Researcher: The target is ribosomal RNA large subunit methyltransferase H, from the FCB group.

Target sequence: MLLCVLQINLILVGKTTSLNIKAEMDQYMKRLSRYVSFSVHVISSTKKITDPEKQKSIESNAINKQIKKEDYVILLDERGQSFSSVDFAAYIEKLQMQSRKKVVFIIGGAFGVGTEIFQRADSIVALSKMTFSHQMVRLFFVEQLYRAYTIINQESYHHE

Starting minibinder: MTELERQVKEAVAEAERLNKKFPGWASLMSFFQRIFAQGTYTDEEVSDLQQAAAWIKASGETDQARANQ

Modeller: All structures and binding effects here are computed predictions, not experimental findings.

Researcher: Is the binder's E45L variant predicted to bind less well than the parent sequence?

Modeller: No, about as well, so the parent stays. E45, in the binder's third helix, hydrogen-bonds to target N20. Leucine cannot, and finds no lasting partner. The binder shifts and trades some contacts elsewhere, so that bond seems dispensable.

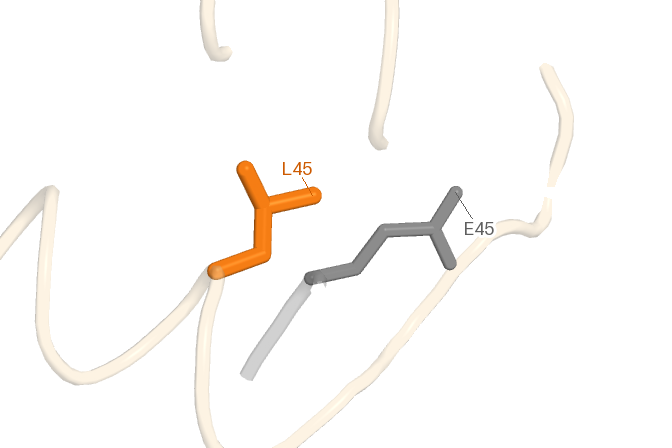
E45L, with the old binder overlaid on the new pose, in the close-up colours of gray for old side chains, orange for new and blue for target residues, though none is near enough here. The close-ups each come from a single predicted structure, whose polar contacts are dashed; a bond that most other predictions lack is treated as absent in the text.

Researcher: Tell me whether R66Q leaves predicted binding better or worse.

Modeller: Worse. R66, near the binder's end, rests against target S84 and forms a salt bridge with D87. Glutamine hydrogen-bonds to both but is neutral, so the lost charge pairing probably explains the drop.

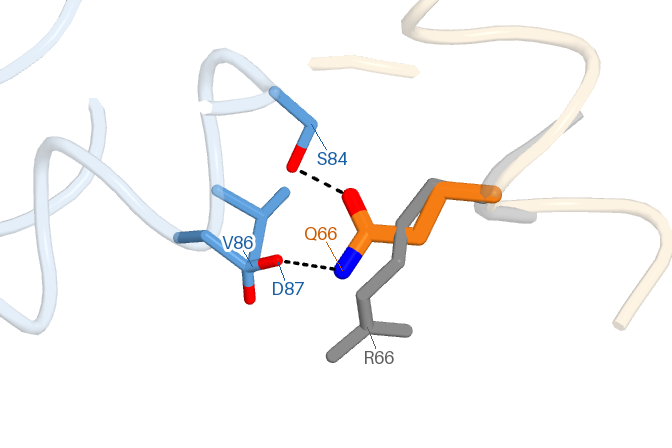
R66Q beside target S84, V86 and D87.

Researcher: Is L28M+F31W expected to be better, worse or the same?

Modeller: Far worse. Both sit in the binder's second helix, against a largely hydrophobic patch. Methionine loses leucine's contact with target L139 and F140, while tryptophan loses phenylalanine's with N20 and I21. Shape may matter as much as hydrophobicity, though I cannot separate the mutations.

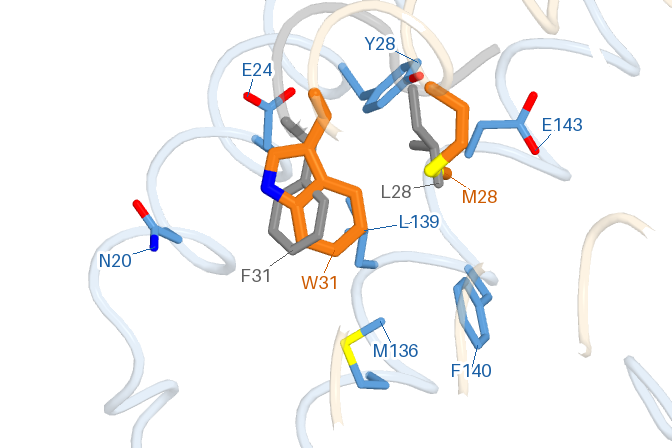
L28M+F31W among target N20, E24, Y28, M136, L139, F140 and E143.

Researcher: Does S30T+S59Q weaken binding in the model?

Modeller: No, it is about equal and is not kept. Threonine retains serine's hydroxyl and its hydrogen bonds to target E24 and Q27. In the third helix, binder S59 only grazes target R147, whereas the longer glutamine hydrogen-bonds to Q144, with no evident net benefit.

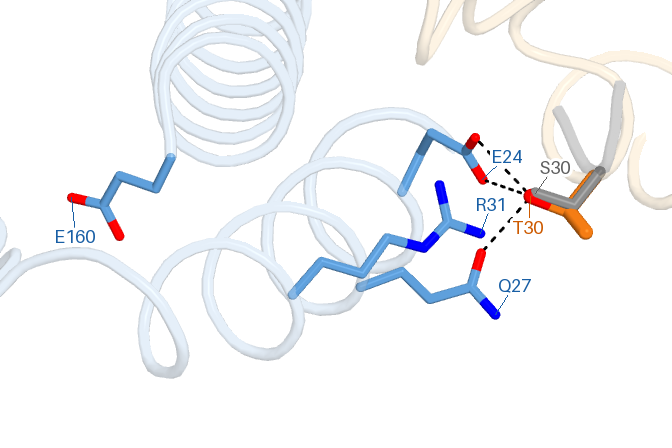
S30T near target E24, Q27, R31 and E160.

Researcher: Does T62I leave modelled binding better or worse?

Modeller: Neither, so the parent stands. Threonine and isoleucine are both beta-branched, and both lie against target S84. This third-helix position apparently does not need its hydroxyl.

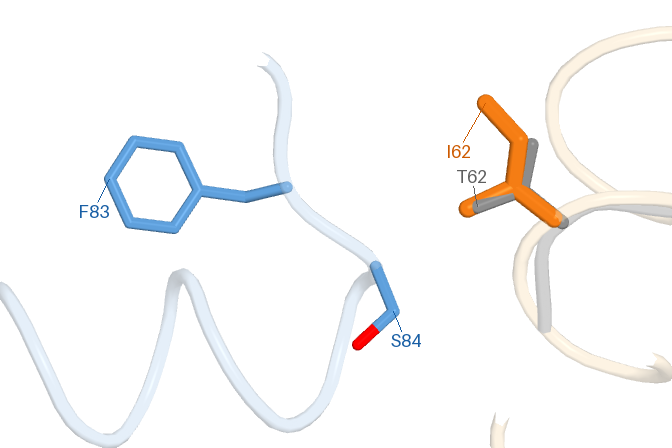
T62I beside target F83 and S84.

Researcher: How does W55K compare with the parent sequence in predicted binding?

Modeller: Far worse. Binder W55, midway along the third helix, nestles against target L127, F132, F140 and Q144 and hydrogen-bonds to E143. With lysine, no reliable bound arrangement emerges. A slender, charged side chain probably cannot replace a broad ring on that hydrophobic surface.

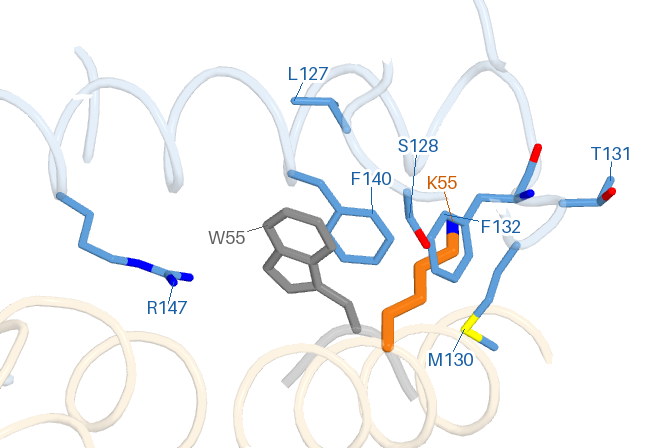
W55K overlaid on the parent's pose, near target L127, F132, F140 and R147.

Researcher: Is W55Q+T62N predicted to bind less well?

Modeller: Yes, much less well, and the model cannot place the binder with confidence. Glutamine removes the ring without adding charge, which fits a need for aromatic bulk at 55. Asparagine also replaces the threonine touching target S84, so the blame may be shared.

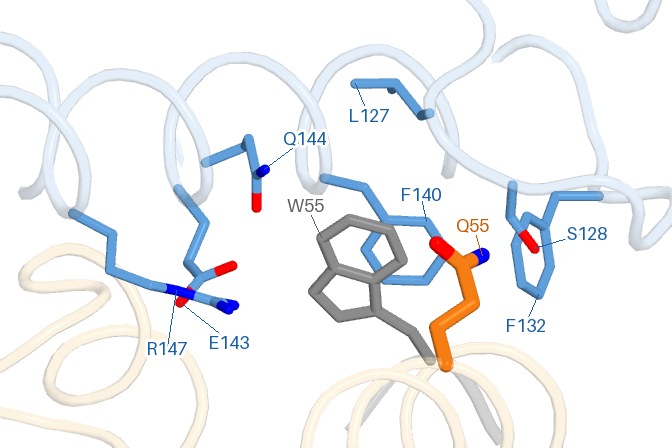
W55Q overlaid on the parent's pose, near target L127, F132, F140, E143 and Q144.

Researcher: Tell me whether D48V+R66I helps or hurts predicted binding.

Modeller: It hurts greatly, leaving the binding mode uncertain. In the parent, third-helix D48 touches target M136, and R66 pairs with D87. Isoleucine cannot supply that charge, echoing R66Q, but valine's share of the loss is unknown.

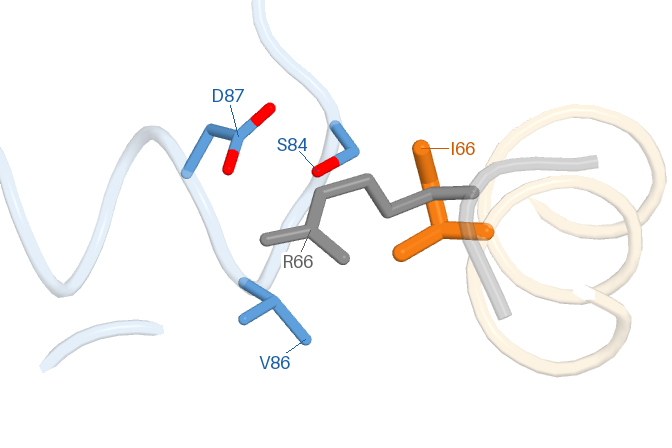
R66I beside target S84, V86 and D87.

Researcher: Is L28M+D63L computed to be better, worse or the same?

Modeller: Far worse. Binder D63, late in the third helix, hydrogen-bonds to the backbone and side chain of target S85 and forms a salt bridge with R147. Leucine can do neither and merely brushes H158. Methionine again loses target L139, and the binder shifts. Either mutation could be responsible.

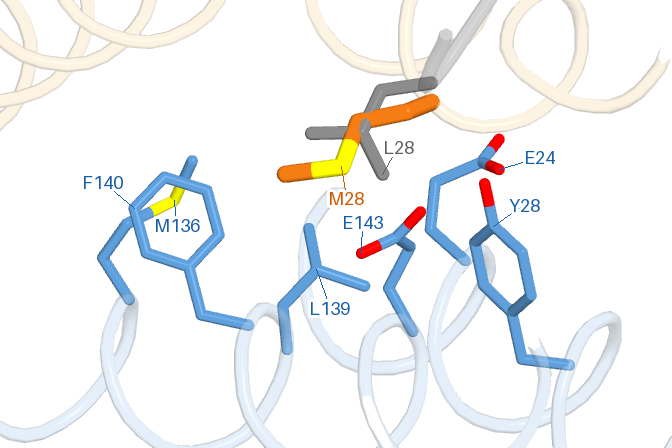
L28M among target E24, Y28, M136, L139, F140 and E143.

Researcher: Does E16M+D63N bind less well in the predictions?

Modeller: Yes, by a wide margin, with no dependable placement. Binder E16, in the first helix, has no persistent target contact, so suspicion falls on asparagine, which keeps aspartate's shape but loses its charge near target S85 and R147. Methionine could still affect the binder's fold.

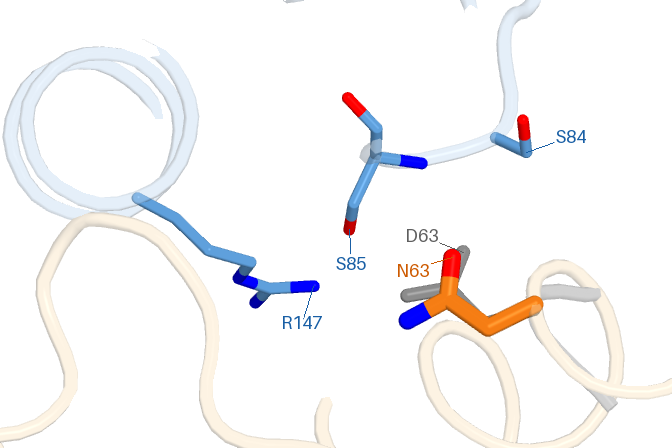
D63N overlaid on the parent's pose, near target S84, S85 and R147.

Researcher: Does F31E leave expected binding better or worse?

Modeller: Far worse. The binder's phenylalanine spans target N20, I21, E24, M136 and L139. Glutamate instead hydrogen-bonds to S18 and N20, and the binder adopts a different pose. Those bonds apparently cannot repay the lost hydrophobic contact.

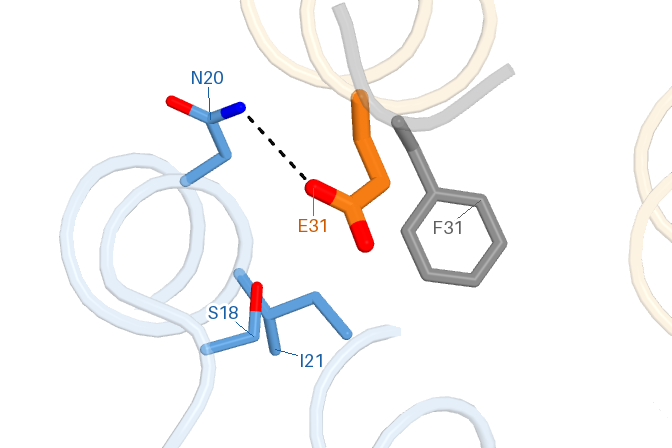
F31E, with the old binder overlaid on the new pose, near target S18, N20 and I21.

Researcher: Where does G24A+S59Q stand in predicted binding: better, worse or the same?

Modeller: Better, and it becomes the parent sequence. Position 24 lies in the loop before the binder's second helix, and its backbone hydrogen bond moves from target T150 to R147. Nearby, binder W25 gains contact with target E143 and binder S27 with target Y157, while some other contacts lapse. Q59 only skims target F83, L127 and Q144. Alanine may restrain the loop usefully, but neither mutation appears alone, so neither earns sole credit.

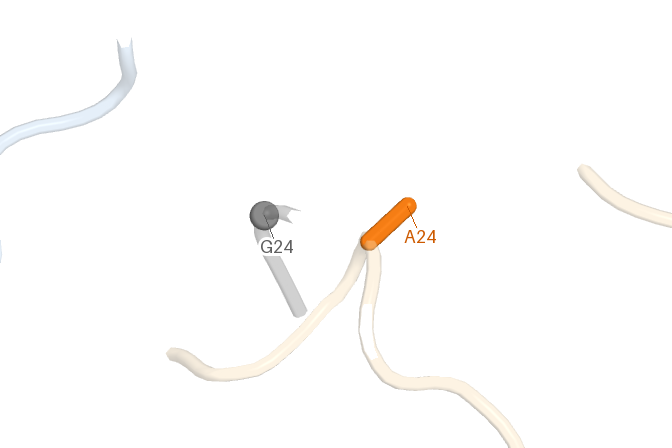
G24A, with the old binder overlaid on the new pose and no target residue near enough to draw.

Researcher: Is S27R+A52S predicted to bind less well than this new parent?

Modeller: Yes, far less well, with no trustworthy pose. Binder S27, in the second helix, fits against target E143 and Y157, where arginine may be too large. Third-helix A52 lightly touches target M136 and F140, which may not suit serine's hydroxyl. Either could contribute.

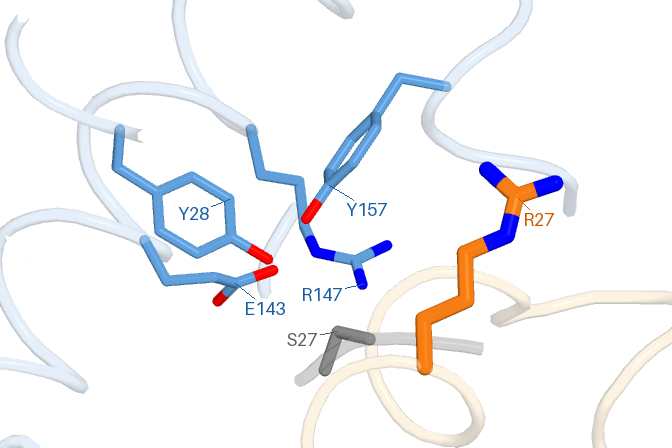
S27R near target Y28, E143, R147 and Y157.

Researcher: Tell me whether S27M+F31R improves or worsens modelled binding.

Modeller: It worsens it greatly, and the binder shifts. Methionine keeps target Y157 and reaches H159 but loses E143. Arginine leaves phenylalanine's hydrophobic patch for a salt bridge with target E24 and hydrogen bonds to Q27 and Y28, and approaches the target's own positive R31. As with F31E, polar bonds seem a poor trade for the ring, though methionine may also cost something.

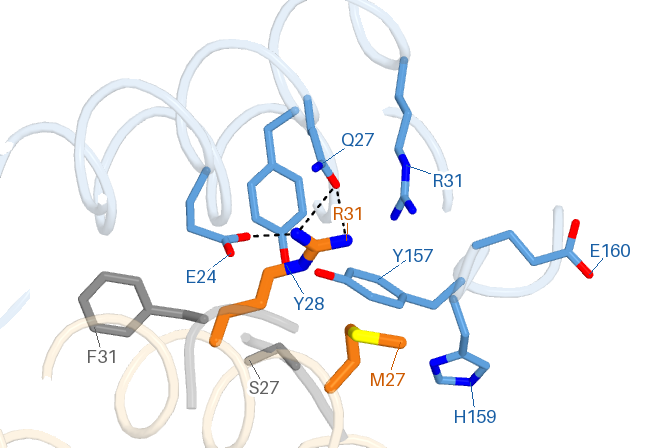
S27M+F31R among target E24, Q27, Y28, R31, Y157 and H159.

Researcher: Is L28I+S30Y expected to be better, worse or the same?

Modeller: Far worse, and its position on the target is unresolved. Isoleucine branches closer to the backbone, which may spoil leucine's fit against target Y28, L139, F140 and E143. Tyrosine is much larger than the serine bonding to target E24 and Q27. Their effects cannot be separated.

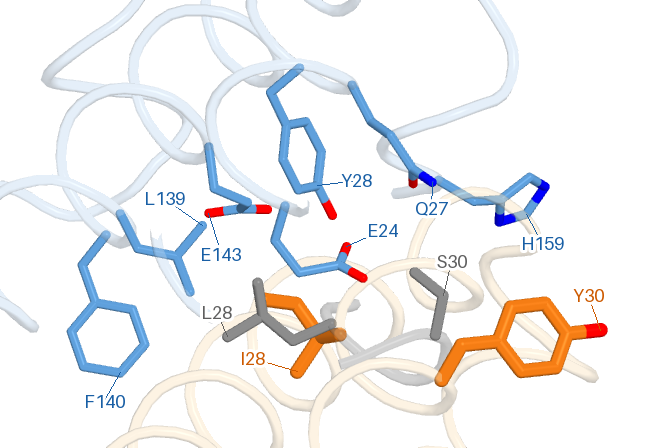
L28I+S30Y among target E24, Q27, Y28, L139, F140 and E143.

Researcher: Does A26V+D63Q lower predicted binding?

Modeller: Yes, sharply, with no convincing complex. Binder A26, at the start of the second helix, only grazes target Y157, and valine suits helices less well. Glutamine is longer than aspartate and neutral, so it may disrupt the hydrogen bonds to target S85. Both explanations remain possible.

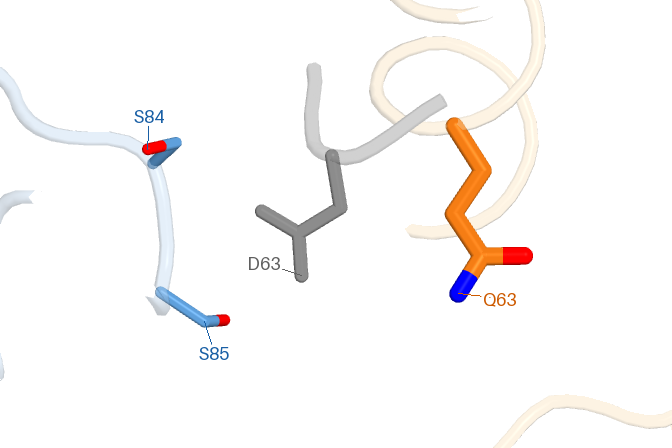
D63Q overlaid on the parent's pose, near target S84 and S85.

Researcher: Does D48E+Q51L leave computed binding better or worse?

Modeller: Far worse. Binder Q51, in the third helix, touches target F132 and M136 and hydrogen-bonds to the S133 backbone. Leucine keeps only F132. Glutamate at 48 retains M136 and takes over bonding to S133, but binder L28 loses target Y28 and binder S30 loses its bond to target E24. These exchanges do not clearly explain so large a drop.

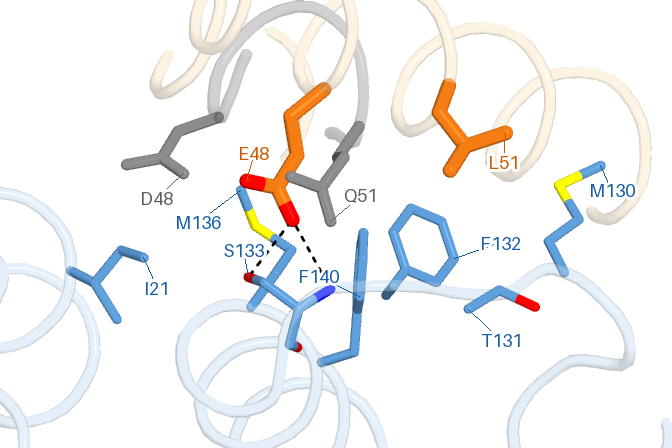
D48E+Q51L near target F132, S133, M136 and F140.

Researcher: Is A26R better, worse or the same in predicted binding?

Modeller: Better, so it is carried forward as the parent sequence. Alanine's faint contact with target Y157 gives way to an equally marginal one with E160. Attraction to that acidic residue is plausible, but no salt bridge appears, and the contacts do not really explain the gain.

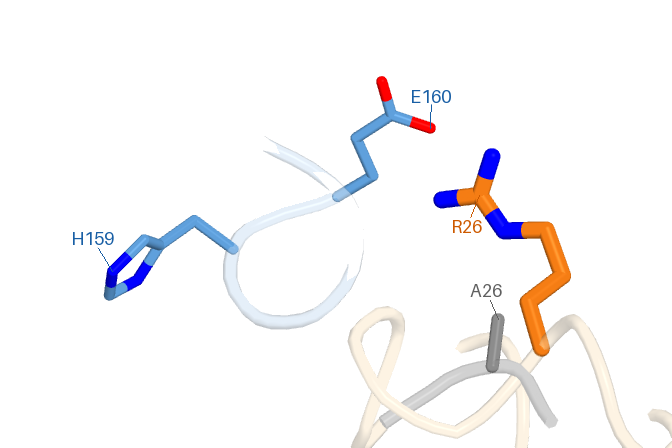
A26R near target H159 and E160.

Researcher: Is D63P predicted to bind less well than that parent?

Modeller: Yes, far less well, and the model finds no secure placement. Proline removes the carboxylate bonding to target S85 and may also distort the binder's helix. Every replacement at 63 accompanies a large loss, which suggests aspartate matters, although only proline appears alone.

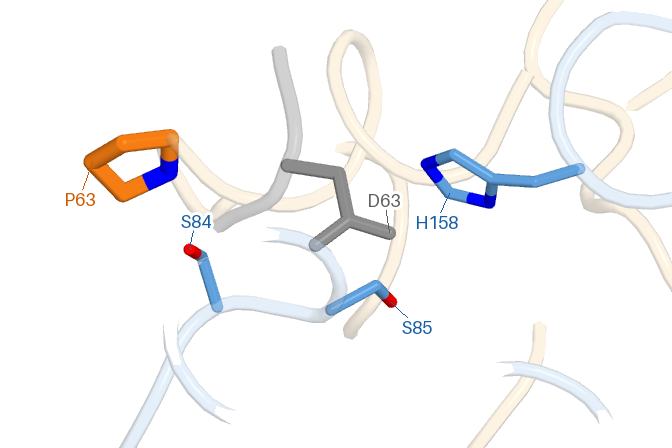
D63P overlaid on the parent's pose, near target S84, S85 and H158.

Researcher: Which design is best overall?

Modeller: The one carrying G24A+A26R+S59Q. It is predicted to bind far better than the starting design, with a confidently modelled interface.

Final sequence: MTELERQVKEAVAEAERLNKKFPAWRSLMSFFQRIFAQGTYTDEEVSDLQQAAAWIKAQGETDQARANQ

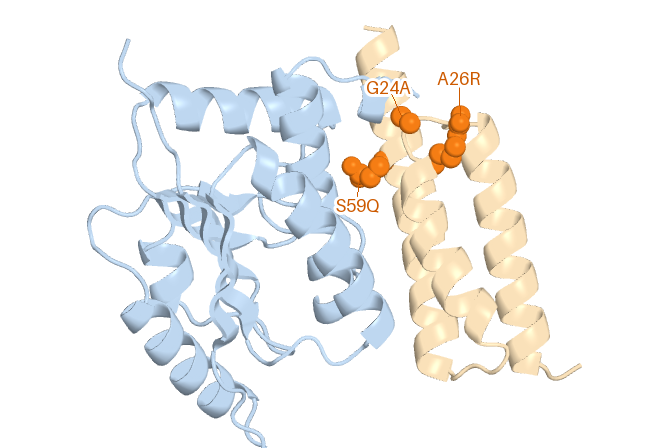
The final complex, with the target pale blue, the binder pale orange and side chains that differ from the start as orange spheres.

Researcher: What does this target want from a binder?

Modeller: The predictions favor aromatic anchors on its hydrophobic surfaces: binder F31 against target I21, M136 and L139, and binder W55 against target L127, F132 and F140. They also favor aspartate at binder 63, hydrogen-bonding to target S85, and a positive arginine at 66, paired with target D87.

On evidence from paired mutations only, they favor keeping binder L28 against target Y28 and E143, small side chains at 27 and 30, and Q51 bonding to target S133. The predicted gains come from alanine at 24 together with glutamine at 59, and from arginine at 26, while binder 45 and 62 tolerate the hydrophobic replacements tried.

The predictions argue against putting charged or polar side chains in place of the aromatic anchors, or removing the charges at 63 and 66, even when new hydrogen bonds form in exchange.